Designing a nanobody against a DUF2846 domain-containing protein

The target was a DUF2846 domain-containing protein from Betaproteobacteria, possibly a single domain of a longer chain. The site was a set of beta strands and adjoining loops, and the binder was a nanobody, with binding loops CDR1, CDR2 and CDR3.

Target sequence: MSIKPAAIVGQVILYGAFAAFIGYFATNPRYQHIGPDRALLKLSFAHFGDRDCRKRTAEELEKMPRNMRNPLDCPRERSDILLHVDLDGAPLYHGTLHPTGIAKDGISTIYRRFELPAGKHQLSVKMSDNVRVEGFKFVKEAEVELKPAQVLVVDFNPDKGGLFFQ

Starting nanobody: DVQLVESGGGLVQPGGSLRLSCAASGFTFSDYYMGWFRQAPGKEREFIGTIYPFGGDPWYAVSEKGRFTISRDNSKNTLYLQMNSLRPEDTAVYYCARAEEIVKLKGFDYWGQGTLVTVSS

Predicted starting complex, target first:
């Protein structure tokens, strides 16, 4: 009993085509699809919104047990995060980041990518972590010069004074 | 059903003023970015400005600074455009629109039918 030569050839062609297909995708990383005169801006951070605390009155504090007196009455729910990013005087991203969890007491996150031309840009980033107060608590505005294929990350860390670029 | 209905358009003389209103229904108005656009005959639709949720400050396209004022009243579900020092070039159909977020001036998912403003002697 012998295996037919045509079946062996067919299997070699099919496995070869499959291997070439796999090999092609393994050698072409997607992050290198940035065009030759293009750069990448990433919005990538996480931050907690403020809670809507109120100051208790002296009368309220006196009615509480001495070991449980807390001058602030804070709900668990966190504010939304308001984020405005302008590029060259126009809105690139204006949106609201929502707290996670059923009680809306979790962290708010953003991960967004924008392809833009290389070169000089005017970048304005404004963020509020308390939508009950009008305006933006955190503002970073700068002229940035982006090299071809450069990735600029907009990040936030309260311990570093808020918004920063890296 | 989401509805945006503009009103307050009409004929006005150069140098005059006009206040447009946009009545919103069918959604939680205070959760949305609202915007004003206009389209003159034979021209592309032009962005005027936007106002973010939570009763916040407007953002204006550079060309419209100083003459136009956007405001909102979340208790009345109404968006406003105050137009001052009107010129014949302001003749257009004015549209209001809503967005959950704005990316490169896109994200406006529902539009009103528009109100005509004519500025002429």

Residues are numbered sequentially along each chain, not by an antibody convention. Every structure and every change in binding was computed, not measured.

In the starting model, CDR3 lay along a target strand, making backbone hydrogen bonds to Leu92 and His94. The nanobody's Tyr33, in CDR1, hydrogen-bonded to the target's His84, while CDR2 reached across the strands to the target loop bearing Val131, Glu134 and Phe136. A script chose the substitutions, and each candidate was compared with the template, meaning the best design so far.

1. Changing valine 103 to tyrosine in CDR3 put the candidate far behind in the prediction. Valine had rested against the target's Tyr93 and Phe114, whereas the tyrosine version could not be placed on the target with confidence. A large ring may have been hard to accommodate where a compact, branched side chain had fitted. The starting design remained the template.

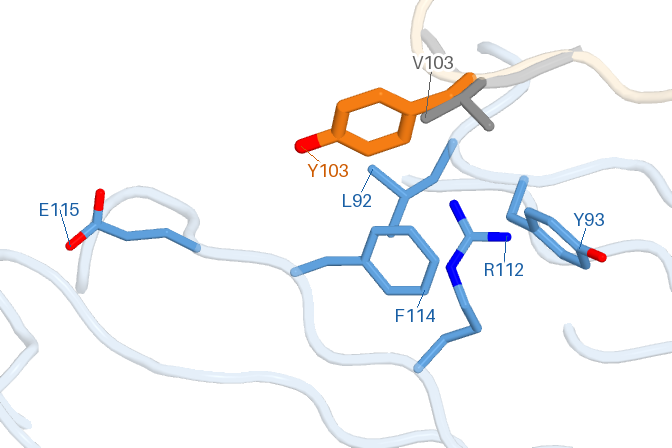
Valine 103 to tyrosine, with the old side chain in gray, the new one in orange and target residues, including Tyr93 and Phe114, in blue. Throughout, dashed lines are the polar contacts of just the one model drawn; only those that persist from model to model count as bonds in the text.

2. Isoleucine 102 to phenylalanine, also in CDR3, was superior by the score. Both residues made a backbone hydrogen bond with the target's His94, but phenylalanine also packed against that histidine and Pro91. Aromatic rings sit well against both kinds of side chain, which probably explained the gain. The nanobody's Pro53 also picked up a contact with the target's Leu82. This candidate became the template.

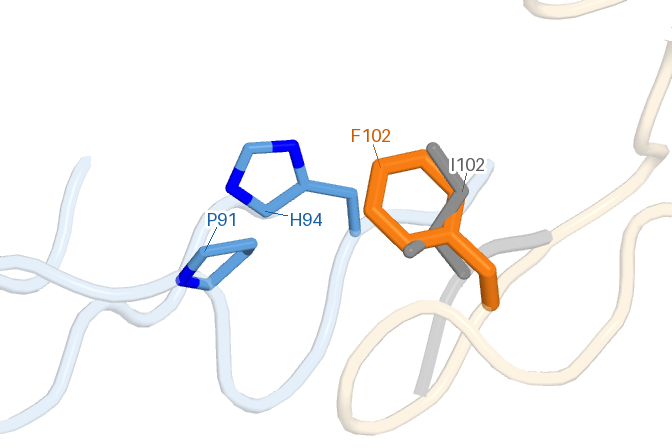
Isoleucine 102 to phenylalanine, beside the target's Pro91 and His94.

3. Phenylalanine 102 to serine, together with valine 103 to glutamine, was expected to give a much weaker binder. The original pair had covered the target's Pro91, His94 and Phe114, and no reliable complex emerged without them. Polar side chains were probably a poor match for these rings, although the effects of the two substitutions could not be separated. Neither was kept.

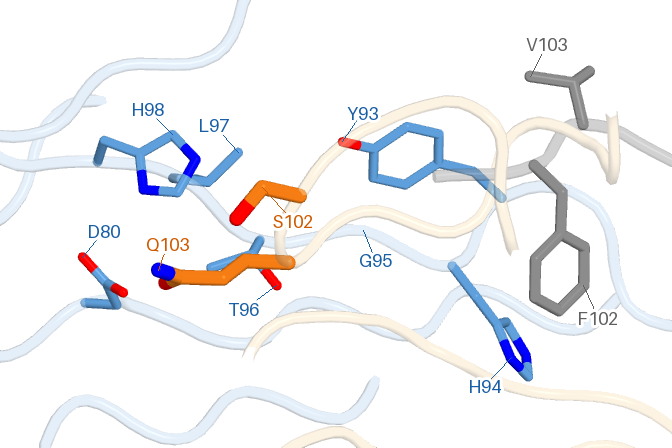
Phenylalanine 102 to serine and valine 103 to glutamine, laid onto the template's pose near target residues Tyr93 through His98.

4. With glycine 55 changed to alanine in CDR2, the candidate came out ahead in the prediction. Glycine had only grazed the target's Glu134. Alanine packed against it, and so now did the nanobody's Asp57, although its Phe54 lost contact with the target's Leu82. The added methyl group plausibly filled a small gap between the loops. Ala55 was carried forward.

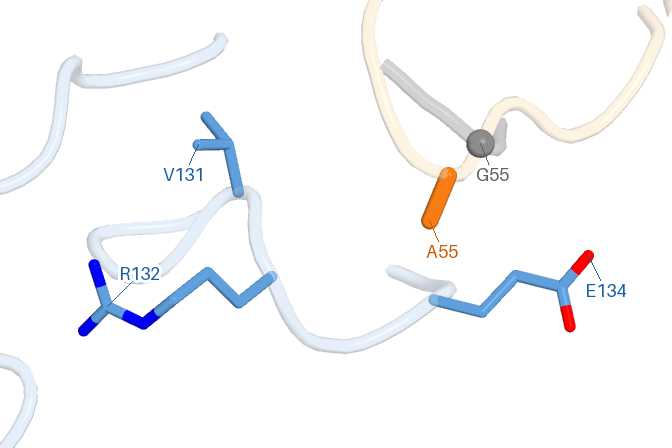
Glycine 55 to alanine, with the target's Val131, Arg132 and Glu134.

5. Phenylalanine 102 to leucine was inferior by the score. Leucine preserved the backbone hydrogen bond to the target's His94 but gave up the packing against it and Pro91, suggesting that hydrophobicity alone could not replace the ring. Among other shifts, the nanobody's Tyr52 and Trp59 lost hydrogen bonds to the target's Gly135 and Asp86, respectively, and its Asp31 came near the similarly charged target residue Asp80. Phenylalanine stayed.

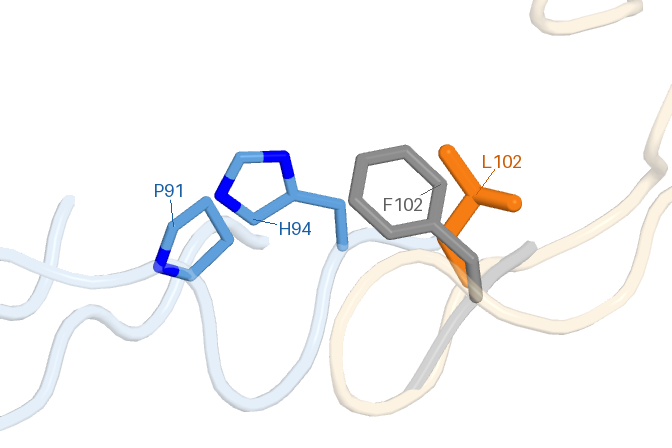
Phenylalanine 102 to leucine, next to the target's Pro91 and His94.

6. The substitution of glutamate 101 to histidine in CDR3 came out far behind in the prediction. Glutamate had formed a salt bridge with the target's Arg112 and a hydrogen bond with Tyr93. Histidine still touched Tyr93 and hydrogen-bonded to Arg112, but both original polar interactions were gone, as was the contact between the nanobody's Trp59 and the target's Ala90. The arginine seemed to call for a negative partner, and the template kept its glutamate.

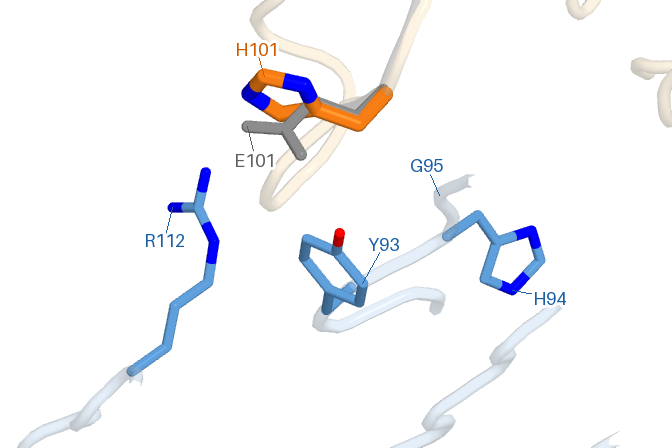
Glutamate 101 to histidine, with target residues including Tyr93 and Arg112.

7. Taking phenylalanine 102 to glycine was expected to make a far weaker binder. Glycine had no side chain to offer the target's Pro91 and His94, and the model settled on no trustworthy arrangement. Its flexibility may also have loosened the stretch of CDR3 that paired with the target strand. The candidate was dropped.

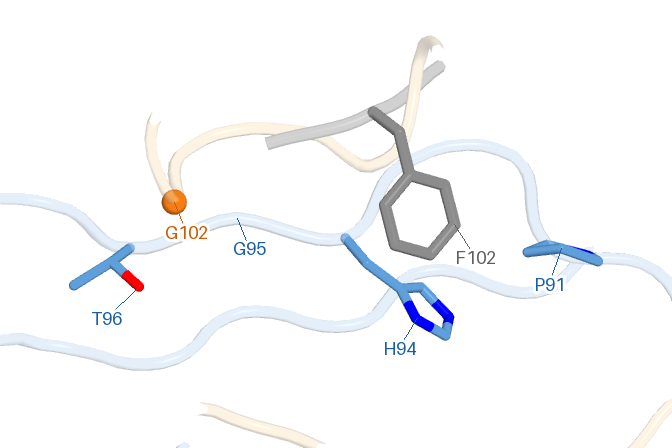
Phenylalanine 102 to glycine, overlaid on the template's pose by the target's Pro91 and His94.

8. Leucine 105 to alanine, further along CDR3, was greatly inferior by the score. Leucine had leaned on the target's Pro91, and after it was shortened the nanobody's position became uncertain. A methyl group probably could not reach far enough to preserve that nonpolar contact. Leu105 was retained.

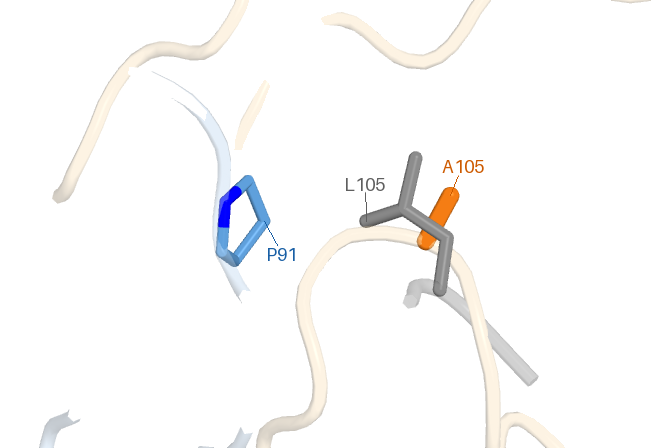
Leucine 105 to alanine, laid onto the template's pose beside the target's Pro91.

9. Changing glutamate 101 to glutamine left the candidate far behind in the prediction. Glutamine has nearly the same shape and can form hydrogen bonds, but it cannot make glutamate's salt bridge to the target's Arg112, and no dependable binding mode was found. Together with the histidine result, this pointed to the charge as the important feature. The template was unchanged.

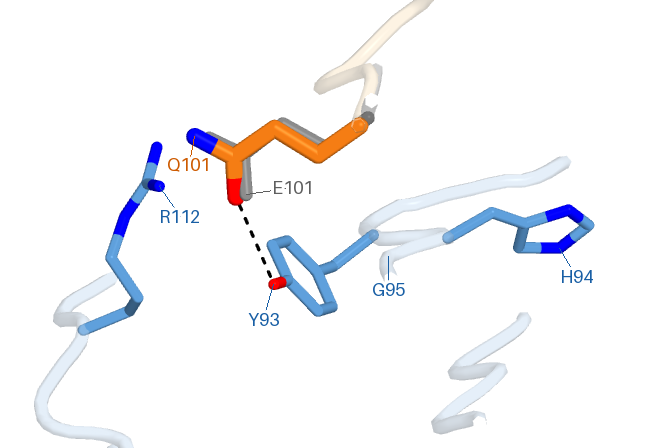
Glutamate 101 to glutamine, near the target's Tyr93, His94, Gly95 and Arg112.

10. A candidate combining tryptophan 59 to tyrosine with glutamate 101 to glutamine was expected to be a much weaker binder. Trp59, in CDR2, had hydrogen-bonded to the target's Asp86 and spread over Gly89, Ala90, Pro91 and His94. The new complex was too uncertain to interpret. Since the glutamine alone had already caused a large setback, this said little about tyrosine at position 59. Both substitutions were discarded.

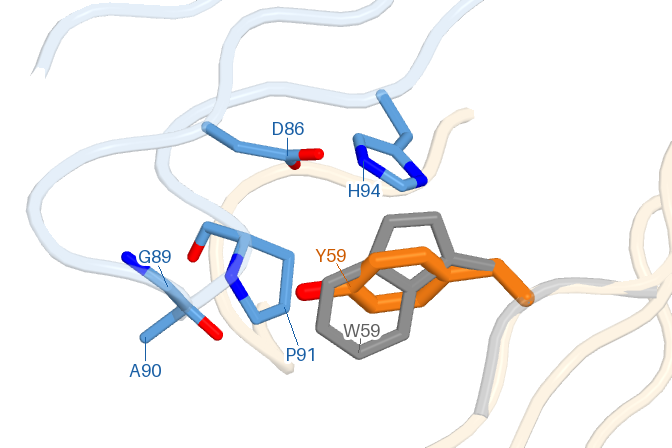
Tryptophan 59 to tyrosine, superimposed on the template's pose with target residues including Asp86, Pro91 and His94.

11. Valine 103 to tyrosine, now on the template carrying Ala55 and Phe102, was far inferior by the score. This time the contacts could be read: tyrosine kept valine's contact with the target's Phe114 and added Leu92, while the nanobody's Leu105 came away from the target's Pro91. The bulky ring may have made room for itself at the expense of the rest of CDR3. Valine stayed in place.

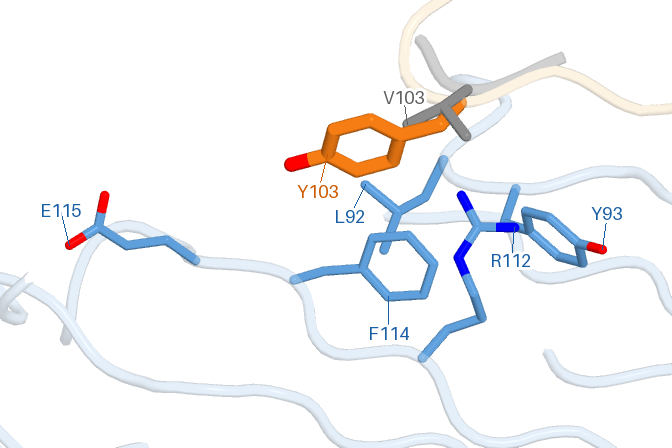
Valine 103 to tyrosine, among target residues including Leu92, Tyr93 and Phe114.

12. Threonine 50 to asparagine in CDR2, paired with leucine 105 to tyrosine, came out far behind in the prediction. Thr50 had only brushed the target's His94, while Leu105 had sat against Pro91. The candidate had no convincing placement, so new contacts could not explain the result. Tyrosine may have fitted poorly in leucine's space, but asparagine could also have been responsible. Neither was adopted.

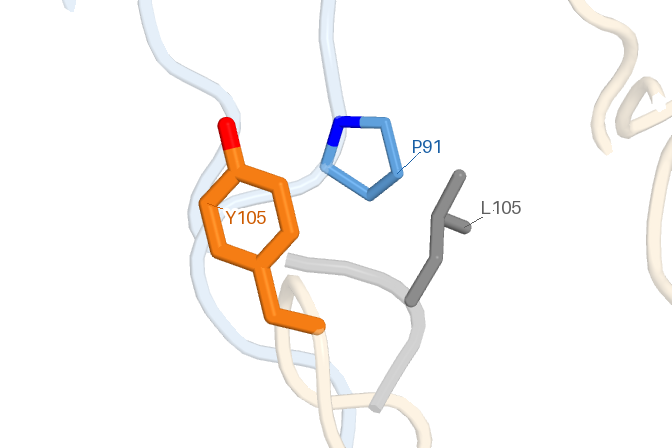
Leucine 105 to tyrosine, laid onto the template's pose next to the target's Pro91.

13. Tyrosine 52 to arginine and phenylalanine 54 to tyrosine, both in CDR2, were together expected to give a stronger binder. Arg52 lost tyrosine's contact with the target's His84 but kept Leu82 and Phe136, and its hydrogen bonding to the target backbone extended beyond Gly135 to Val131 and Val133. The nanobody's Asp57 also gained a hydrogen bond to the Gly135 backbone. Tyr54 still touched the target's Val131, though no longer Asp80. Arginine's long stem and donor-rich tip suit a loop with exposed carbonyls, making it a plausible source of the gain, but neither substitution was tested alone. Both entered the template.

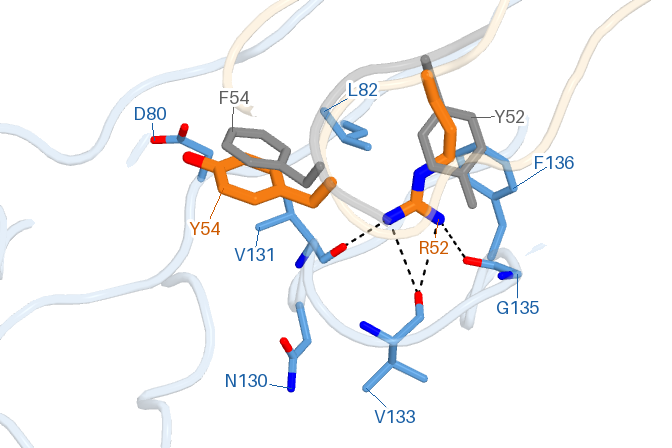
Tyrosine 52 to arginine and phenylalanine 54 to tyrosine, with target residues including Leu82, Val131, Val133, Gly135 and Phe136.

14. Tryptophan 59 to leucine was inferior by the score, and by a wide margin. Leucine could neither donate tryptophan's hydrogen bond to the target's Asp86 nor match its broad coverage around Pro91 and His94. Either loss might have mattered, but the modelled complex was too unreliable to tell. The template kept Trp59.

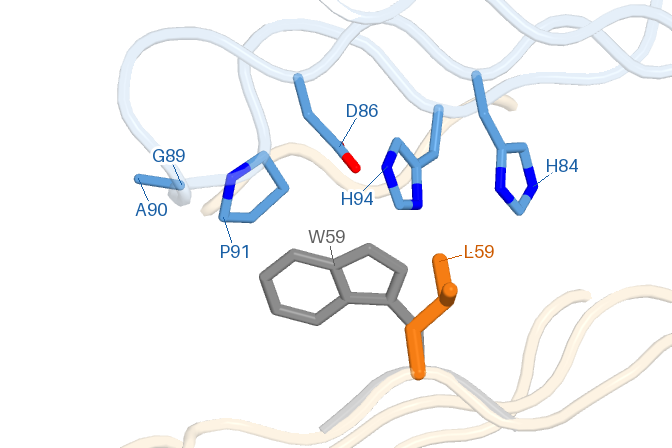
Tryptophan 59 to leucine, overlaid on the template's pose near the target's Asp86, Pro91 and His94.

15. With phenylalanine 102 changed to threonine, the candidate fell far behind in the prediction and was set aside. No well-defined complex was obtained. Threonine generally suits beta strands, but it is small and polar, and it probably could not replace the ring against the target's Pro91 and His94. That fitted the other results here, in which even isoleucine and leucine had trailed phenylalanine.

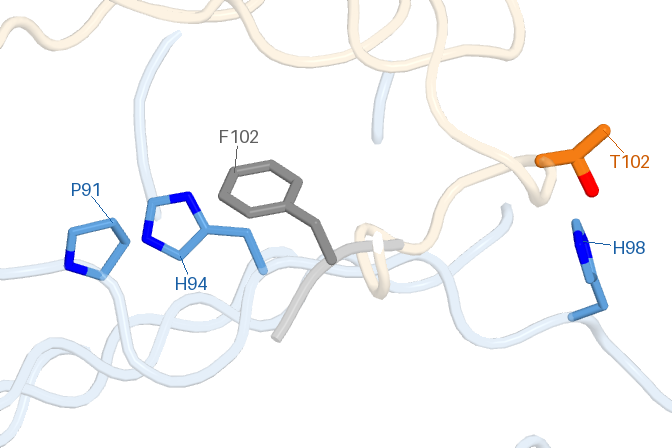
Phenylalanine 102 to threonine, laid onto the template's pose with the target's Pro91, His94 and His98.

16. Tyrosine 54 to lysine came out about level in the prediction. Lysine lay against the target's Val131 as tyrosine had, presumably using the hydrocarbon part of its side chain, so this position did not appear to need a ring. With no clear gain, the template kept Tyr54.

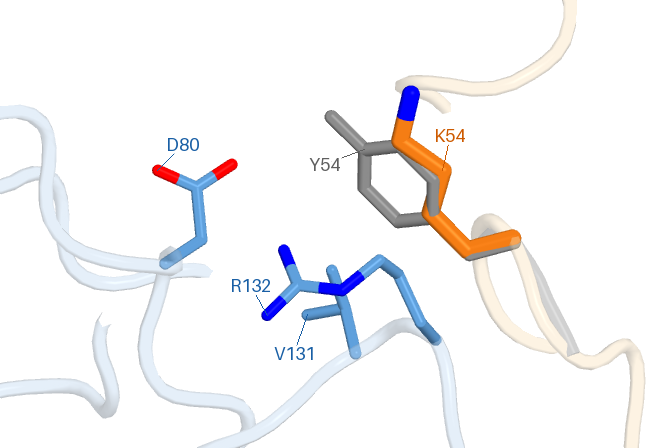
Tyrosine 54 to lysine, beside the target's Asp80, Val131 and Arg132.

The best design was candidate 13, which was expected to be a much stronger binder than the starting nanobody and had a confidently modelled interface. It carried tyrosine 52 to arginine, phenylalanine 54 to tyrosine, glycine 55 to alanine and isoleucine 102 to phenylalanine.

Final nanobody: DVQLVESGGGLVQPGGSLRLSCAASGFTFSDYYMGWFRQAPGKEREFIGTIRPYAGDPWYAVSEKGRFTISRDNSKNTLYLQMNSLRPEDTAVYYCARAEEFVKLKGFDYWGQGTLVTVSS

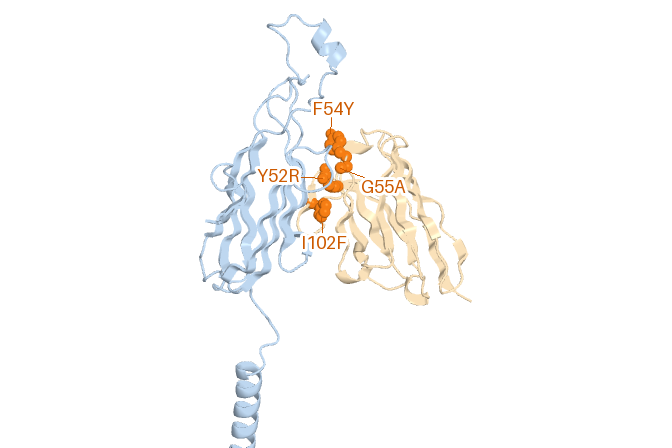
The whole final complex, with the target in pale blue, the nanobody in pale orange and the side chains that differ from the start as orange spheres.

Against this target, the predictions favored a CDR3 that paired its backbone with the strand running from Leu92 to Thr96 and supported that pairing with well-fitted side chains. On the nanobody, this meant a negative charge at 101 facing the target's Arg112, an aromatic ring at 102 over Pro91 and His94, a compact valine at 103 beside Phe114, and leucine at 105 against Pro91.

In CDR2, they favored tryptophan at 59, with its broad face and hydrogen bond to the target's Asp86, and alanine over glycine at 55, next to the target's Glu134. Arginine at 52, reaching the backbone of the same target loop, was favored in combination with tyrosine at 54, where lysine served about equally well. The nanobody's Tyr33 and Glu100 also contributed contacts in the final model but were never varied. The changes to avoid, by these predictions, were removing the charge at 101, giving up the ring at 102, putting a bulky ring at 103, and shrinking Trp59 to leucine or Leu105 to alanine.